Side-chain substitutions in a minibinder against a bacterial metallo-beta-lactamase domain protein

The target is bacterial metallo-beta-lactamase domain-containing protein 1.

Target sequence: MSTTVHLLHAGYARDGGRVGGSVTLVRDGDALIVADPGMVARRGLILEPLAALGVAPEAVTHVFLSHHHPDHTVNIALFPNAEVVDFWARYRDDLWLDHDGDGHELAPHSRLWLTPGHTEEDATLVVEADDATYALTHLWWFGDRTPVIDPLAFDQAGIEHGRERVLAAADIVIPGHGEPFRVRG

Starting minibinder, the initial baseline: MTREQKLARIKELAKVLKPELQEKVVEVAENGPDEDFDQLFQLLMVLVARGGPQGEAAKEILREKFPN

Structure prediction before any mutation:
């Protein structure tokens, strides 16, 4: 089975208070994981790329949350059958279930890393896809090195530590509010 | 807006941040490369626009210190 990563929506932060979150689909074995279904200008910007990839909202098996700010969470309900996975736990309907913490395997090539810093509860999804290793993360907002100082940081040193860990493992980073960027050597 | 005007705003807006970030933000704005300065200014303007307690405090700072 192939493991693939598809950016559904590139995030942004624009003048006039317009904020879009990056939204990503991961196919890994039987898992269809949507990462950070958050703020978009209209829901079609999530749903139309999914439909183009042959994925109905009801077929999504997991939602991964990098953290709990609304710009990354407000559209979770688009995926009625998904198990939600975050820093703390797995959530399915009214069940609150444990996971293995740092290194937890969501799917055969997709692992949860605990990377607190922007918030106390930030996580990163690391995906060893067929073409590259991806990190889906809010350790960066826009692109490489950005922001240099996170003005909302719970722990700036934690962000810097998490960035080092991701840069040592991943080929491509999908940041919270920007285009994917390739890790430089 | 000139770099000096932006810098003055960064210094005042830094006051709405956690204490441990305030000096780091000012250091980057004063001594960092232009790319980091421009990004930092943009981030703080987004903070002003977003609202919430921190954003409202930032708006009040701008009204009080830079009234025109």
């Amino acid at each position: 089975m192939s493991t693939t990563v598809h950016l559904l929506h590139a995030g942004y932060a624009r003048d006039g208070g317009r904020v879009g979150g990056s939204v990503t689909l991961v196919r890994d074995g039987d898992a269809l994981i949507v990462a950070d279904p958050g703020m978009v200008a209209r829901r079609g910007l999530i749903l139309e790329p999914l439909a183009a990839l042959g994925v109905a909202p009801e077929a999504v098996t997991h939602v991964f949350l990098s953290h709990h700010h609304p710009d990354h969470t407000v559209n979770i309900a688009l995926f009625p059958n998904a198990e939600v996975v975050d820093f703390w736990a797995r959530y399915r309907d009214d069940l609150w279930l444990d996971h293995d913490g740092d290194g937890h395997e969501l799917a055969p090539h997709s692992r949860l890393w605990l990377t607190p810093g922007h918030t106390e509860e930030d996580a990163t999804l690391v995906v060893e896809a067929d073409d590259a290793t991806y990190a889906l993360t809010h350790l960066w907002w826009f692109g490489d090195r950005t922001p240099v100082i996170d003005p909302l940081a719970f722990d700036q040193a934690g962000i810097e530590h998490g960035r080092e860990r991701v840069l040592a493992a991943a080929d491509i980073v999908i940041p919270g509010h920007g285009e994917p960027f390739r890790v430089r050597g | 807006m000139t770099r000096e005007q932006k810098l003055a705003r960064i210094k005042e807006l830094a006051k709405v941040l956690k204490p441990e970030l305030q000096e780091k933000v000012v250091e980057v704005a004063e001594n960092g490369p232009d790319e980091d300065f421009d990004q930092l200014f943009q981030l703080l303007m987004v903070l002003v626009a977003r609202g919430g307690p921190q954003g409202e405090a930032a708006k009040e700072i701008l009204r009080e210190k830079f009234p025109n």

All structures and binding effects described here are computed predictions rather than measurements.

The first mutant is K24R. Lys24, on the binder's second helix, rests against the target's Ile149. The substitution is predicted to be harmless, and the baseline stays. Arginine keeps that contact and forms a salt bridge with the target's Glu160, which may be too exposed to water to add much.

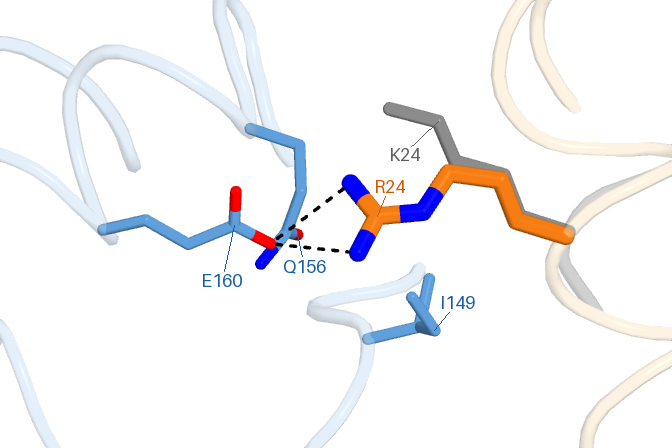
K24R near target Ile149, Gln156 and Glu160, with the old side chain gray, the new one orange and target residues blue. Only one of the repeated predictions is pictured each time, with dashes for its possible hydrogen bonds; the text goes by what most predictions agree on, which may be fewer bonds.

L43F alters the binder's third helix, where Leu43 nestles among the target's Trp141, Phe142, Pro147 and Pro151. The modelled interface deteriorates. No reliable binding arrangement emerges, perhaps because a rigid aromatic ring fits this hydrophobic site poorly.

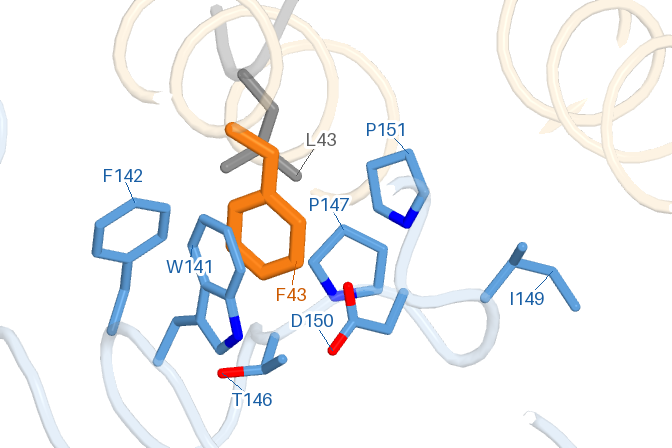
L43F amid target residues including Trp141, Phe142, Pro147 and Pro151.

E35Q removes a negative charge from the third helix, where Glu35 only grazes the target's Arg145. The prediction is essentially unchanged, so Glu35 stays. Glutamine makes the same marginal contact, suggesting that this charge contributes little.

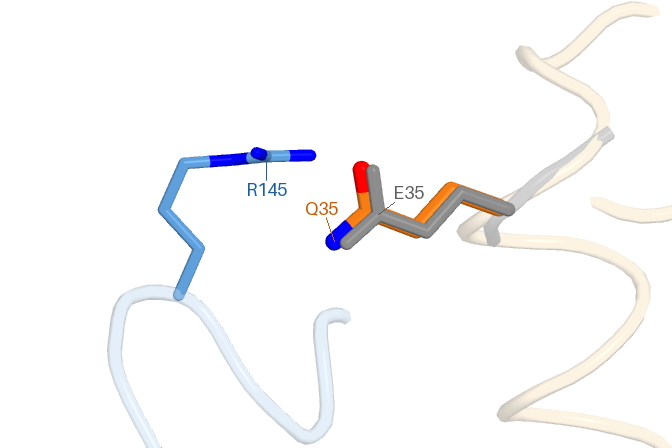
E35Q beside target Arg145.

Further along that helix, L47V shortens a leucine that just reaches the target's Leu152. This is predicted to be neutral and is not kept. Valine meets the target's Pro151, and binder Val28 and Arg50 gain contacts, while Lys18 and Leu21 each give one up. These shifts may cancel.

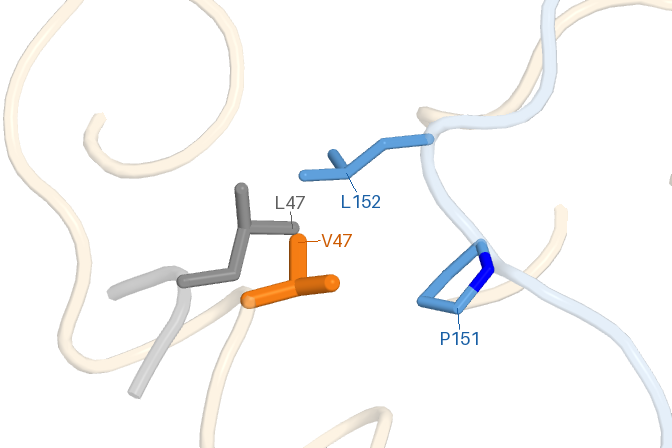
L47V with target Pro151 and Leu152.

K18I/D36M replaces two charged residues. Lys18, in a binder loop, hydrogen-bonds to the target backbone at Ala153 and Phe154. Asp36, on the third helix, pairs with the target's Arg145 and touches Val148. The pair is predicted to be harmful, and its placement is uncertain. Neither new side chain can make polar bonds like the old ones, but their effects cannot be separated.

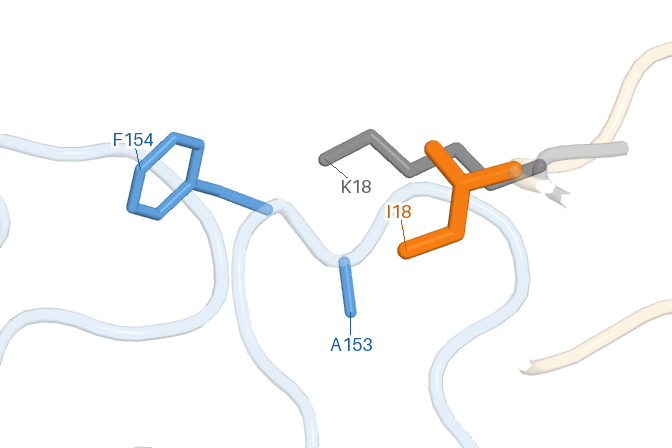
K18I near target Ala153 and Phe154.

L43I swaps the leucine lying against the target's Trp141, Phe142, Pro147 and Pro151 for its isomer. The modelled interface improves greatly, and this mutant becomes the baseline. Isoleucine keeps those partners and adds Leu152. Binder Val25, Leu40 and Leu44 now meet the target's Pro151, although Val25 leaves Ile149 and Lys18 loses its bond to Ala153. Branching closer to the backbone probably lets the helices settle more snugly around the proline.

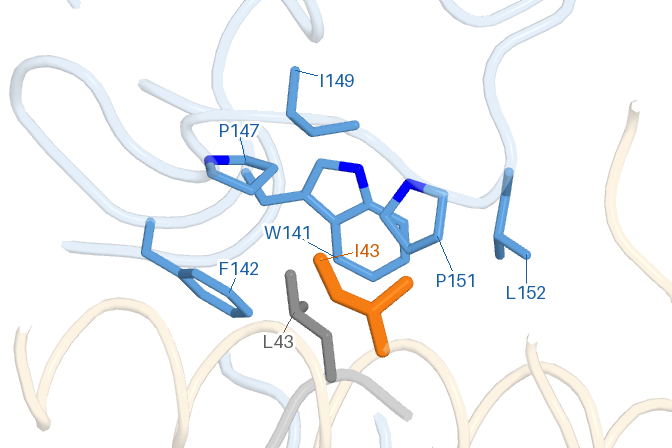
L43I among target Trp141, Phe142, Pro147, Ile149, Pro151 and Leu152.

L21F/V25L enlarges two residues of the second helix. Both touch the target's Pro151, and Leu21 also reaches Gln156. Together they are predicted to be very harmful. The model cannot place the binder convincingly, possibly because one or both crowd the proline.

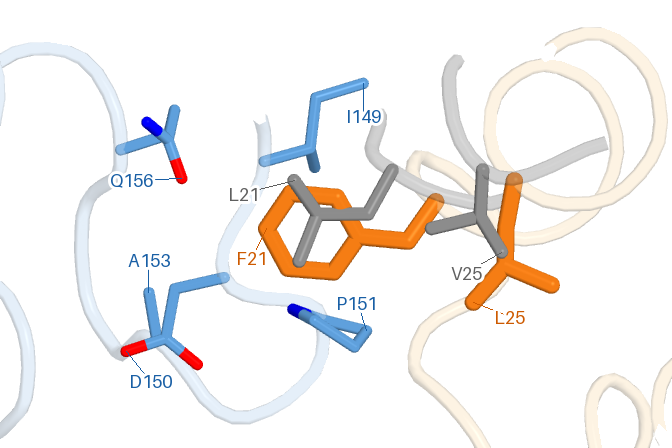
L21F/V25L facing target Ile149, Pro151 and Gln156.

In L17E, glutamate replaces a binder loop leucine that also leans on the target's Pro151. The modelled interface deteriorates sharply, with no dependable pose. The likely cost is trading hydrophobic contact for a charge against a nonpolar ring.

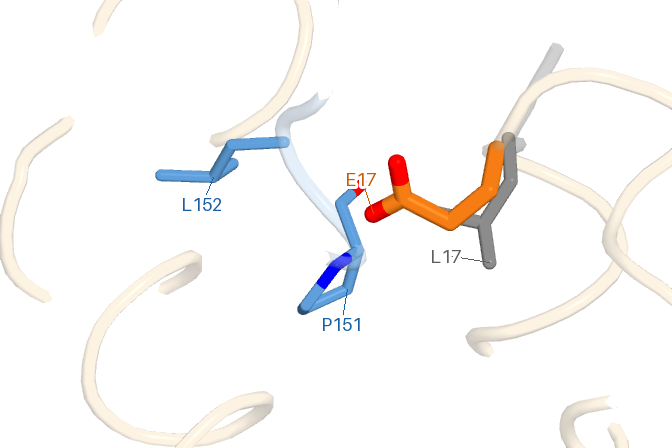
L17E next to target Pro151 and Leu152.

D36W changes only the binder aspartate that pairs with the target's Arg145 and touches Val148. The substitution is predicted to be harmful. Tryptophan lies against the target's Thr146 and Val148, but the salt bridge is gone, and the added surface apparently does not compensate.

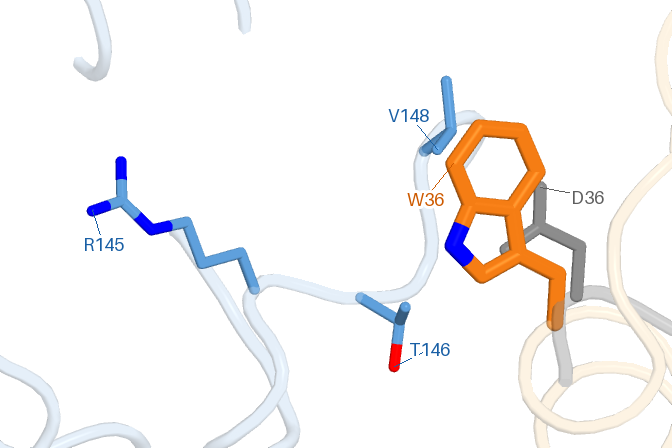
D36W with target Arg145, Thr146 and Val148.

L17F/R50K combines substitutions at binder Leu17, which contacts the target's Pro151, and at Arg50, a third-helix residue that brushes the target's His69 and Leu152. The predicted harm is large, and no trustworthy pose results. Crowding by phenylalanine is plausible, but the lysine could also be responsible.

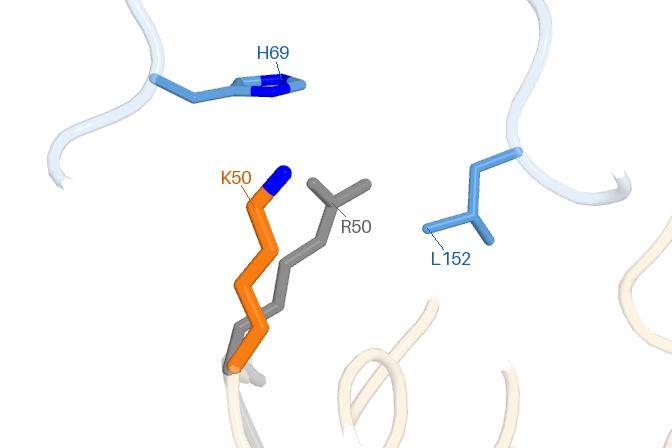
R50K overlaid on the baseline pose, near target His69 and Leu152.

Q42N/I43L shortens binder Gln42, which lightly touches the target's Ala13, Arg14 and Asp15, and restores leucine at the site formed by Trp141, Phe142, Pro147, Pro151 and Leu152. The modelled interface deteriorates badly, leaving the binder's position unresolved. Undoing L43I could explain much of this, so asparagine's own effect is unknown.

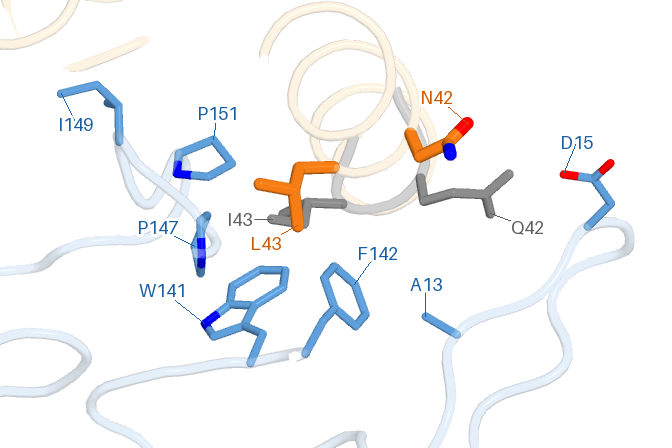
Q42N/I43L with target residues including Ala13, Asp15, Trp141 and Pro151.

A49T enlarges a third-helix alanine that is only just in reach of the target's Gly17. It is predicted to be harmful. Threonine makes fuller contact with Gly17, but amid other shifts, binder Val25, Ile43 and Val46 lose the target's Pro151, Leu152 and Trp141, respectively. Bulk at the edge may loosen the central packing.

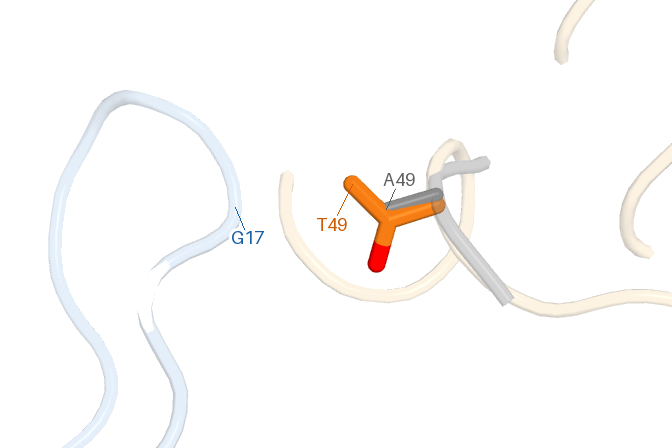
A49T opposite target Gly17.

K24W puts tryptophan in place of the binder lysine lying on the target's Ile149. The modelled interface deteriorates markedly, and no credible pose is found. Since arginine is tolerated here, the position may need a flexible or charged side chain.

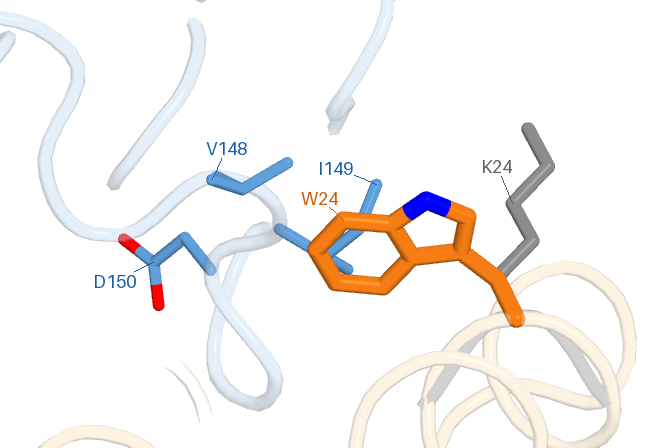
K24W overlaid on the baseline pose, near target Val148, Ile149 and Asp150.

L44E introduces a charge on the third helix, where Leu44 touches the target's Pro151. This is predicted to be strongly harmful. Glutamate finds no lasting partner, and the binder shifts. Its Val25 and Leu40 leave the target's Pro151 and its Gln39 leaves Phe142, despite some new contacts elsewhere. The hydrophobic cluster seems unable to accommodate a carboxylate.

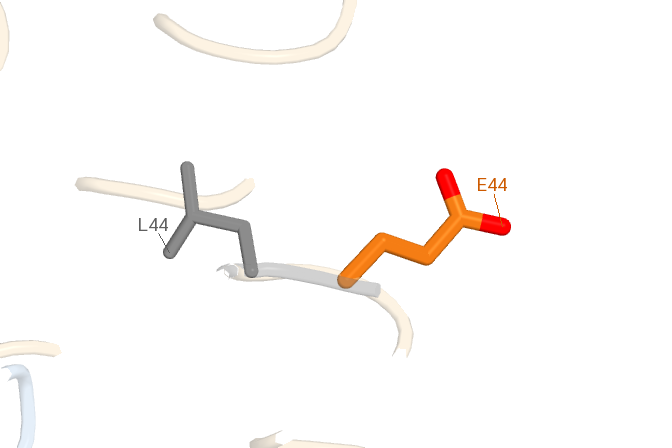
L44E, with the baseline binder overlaid on the mutant's pose and no target residue near enough to draw.

One turn earlier in that helix, L40I changes another leucine in contact with the target's Pro151. The substitution is predicted to be helpful and joins L43I in the baseline. Isoleucine keeps the proline contact, while binder Leu21, Lys24 and Leu44 lose their contacts with the target's Gln156, Ile149 and Pro151, respectively. The contacts do not explain the gain.

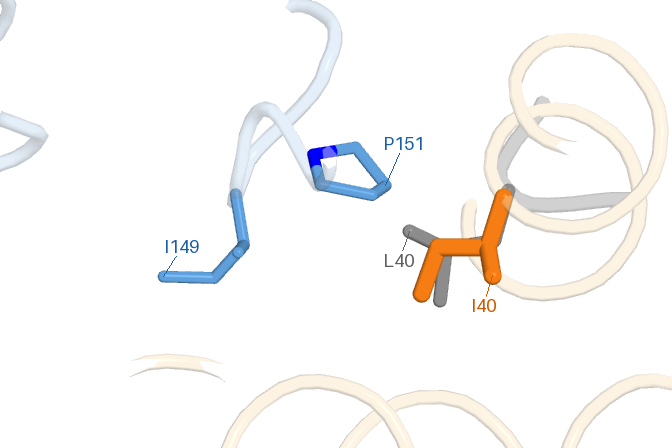
L40I with target Ile149 and Pro151.

K24R is tried again on this baseline, in which Lys24 has no persistent target partner. It is predicted to be harmless but no better, so lysine stays. Arginine touches the target's Ile149 and bridges to Glu160, and binder Leu21, Val25 and Val28 also reach Ile149. Extra contacts alone evidently need not strengthen predicted binding.

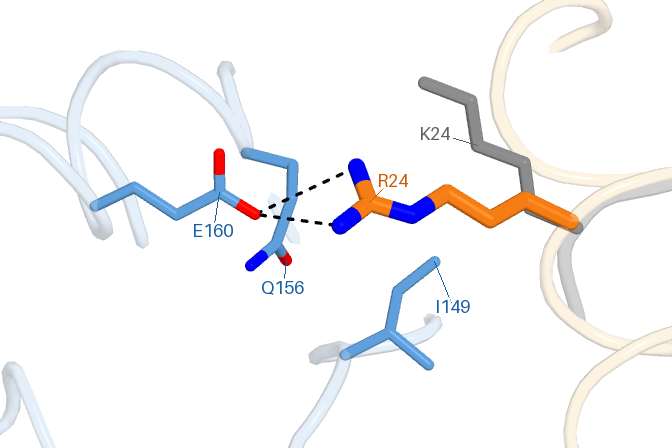
K24R with target Ile149, Gln156 and Glu160.

E27S/Q42I alters two binder helices. Glu27, on the second, makes no regular target contact. Gln42, on the third, now hydrogen-bonds to the backbone of the target's Ala13 and lies against Ala13 and Arg14. The modelled interface improves, and both substitutions enter the baseline. Ser27 stays clear of the target, Ile42 rests on Ala13 and Asp15, and binder Lys24 regains the target's Ile149. Nonpolar packing may outweigh the lost hydrogen bond, but neither substitution can be credited alone.

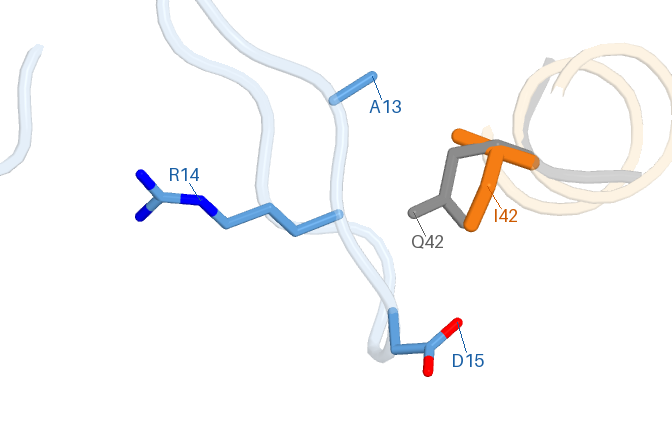
Q42I against target Ala13, Arg14 and Asp15.

I43R places arginine where binder Ile43 contacts the target's Trp141, Phe142, Pro147, Pro151 and Leu152. It is predicted to be severely harmful, and the model settles on no convincing complex. Burying a long, charged side chain among these nonpolar residues is probably costly.

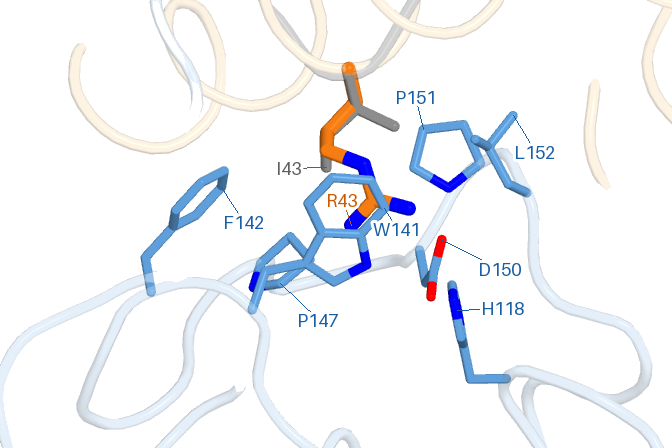
I43R overlaid on the baseline pose, among target residues including Trp141, Phe142, Asp150 and Pro151.

The best design overall carries E27S/L40I/Q42I/L43I. It is predicted to be far better than the start, and its interface is modelled with confidence.

Final sequence: MTREQKLARIKELAKVLKPELQEKVVSVAENGPDEDFDQIFIILMVLVARGGPQGEAAKEILREKFPN

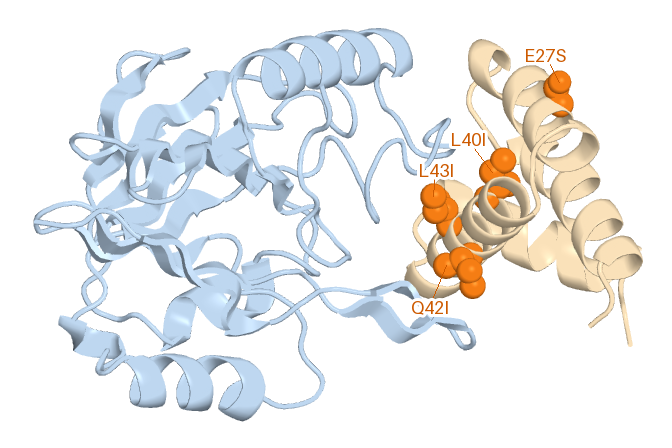
The final complex, with the target pale blue, the binder pale orange and the substituted side chains as orange spheres.

The predictions favor a close aliphatic fit around the target's loop from Trp141 to Phe154. Binder position 43 matters most clearly, with isoleucine preferred to leucine, phenylalanine and arginine. Binder Leu17, Leu21 and Val25 surround the target's Pro151, Val28 covers Val148 and Ile149, Val46 meets Val19 and Trp141, and Leu47 touches Leu152. Isoleucine is favored at 40 and leucine over glutamate at 44, although neither is among the final model's main contacts. Ile42 on the target's Ala13 and Asp15 is supported only together with Ser27.

At the rim, the predictions favor lysine or arginine at binder position 24, aspartate over tryptophan at 36, and alanine over threonine at 49. Binder Lys18 hydrogen-bonds to the backbone of the target's Phe154, and Gln39 lies against Phe142 and Thr146. The things to avoid are charges at 17, 43 and 44, and aromatic rings at 24, 36 and 43, and possibly also at 17 and 21, where they appear only in double mutants.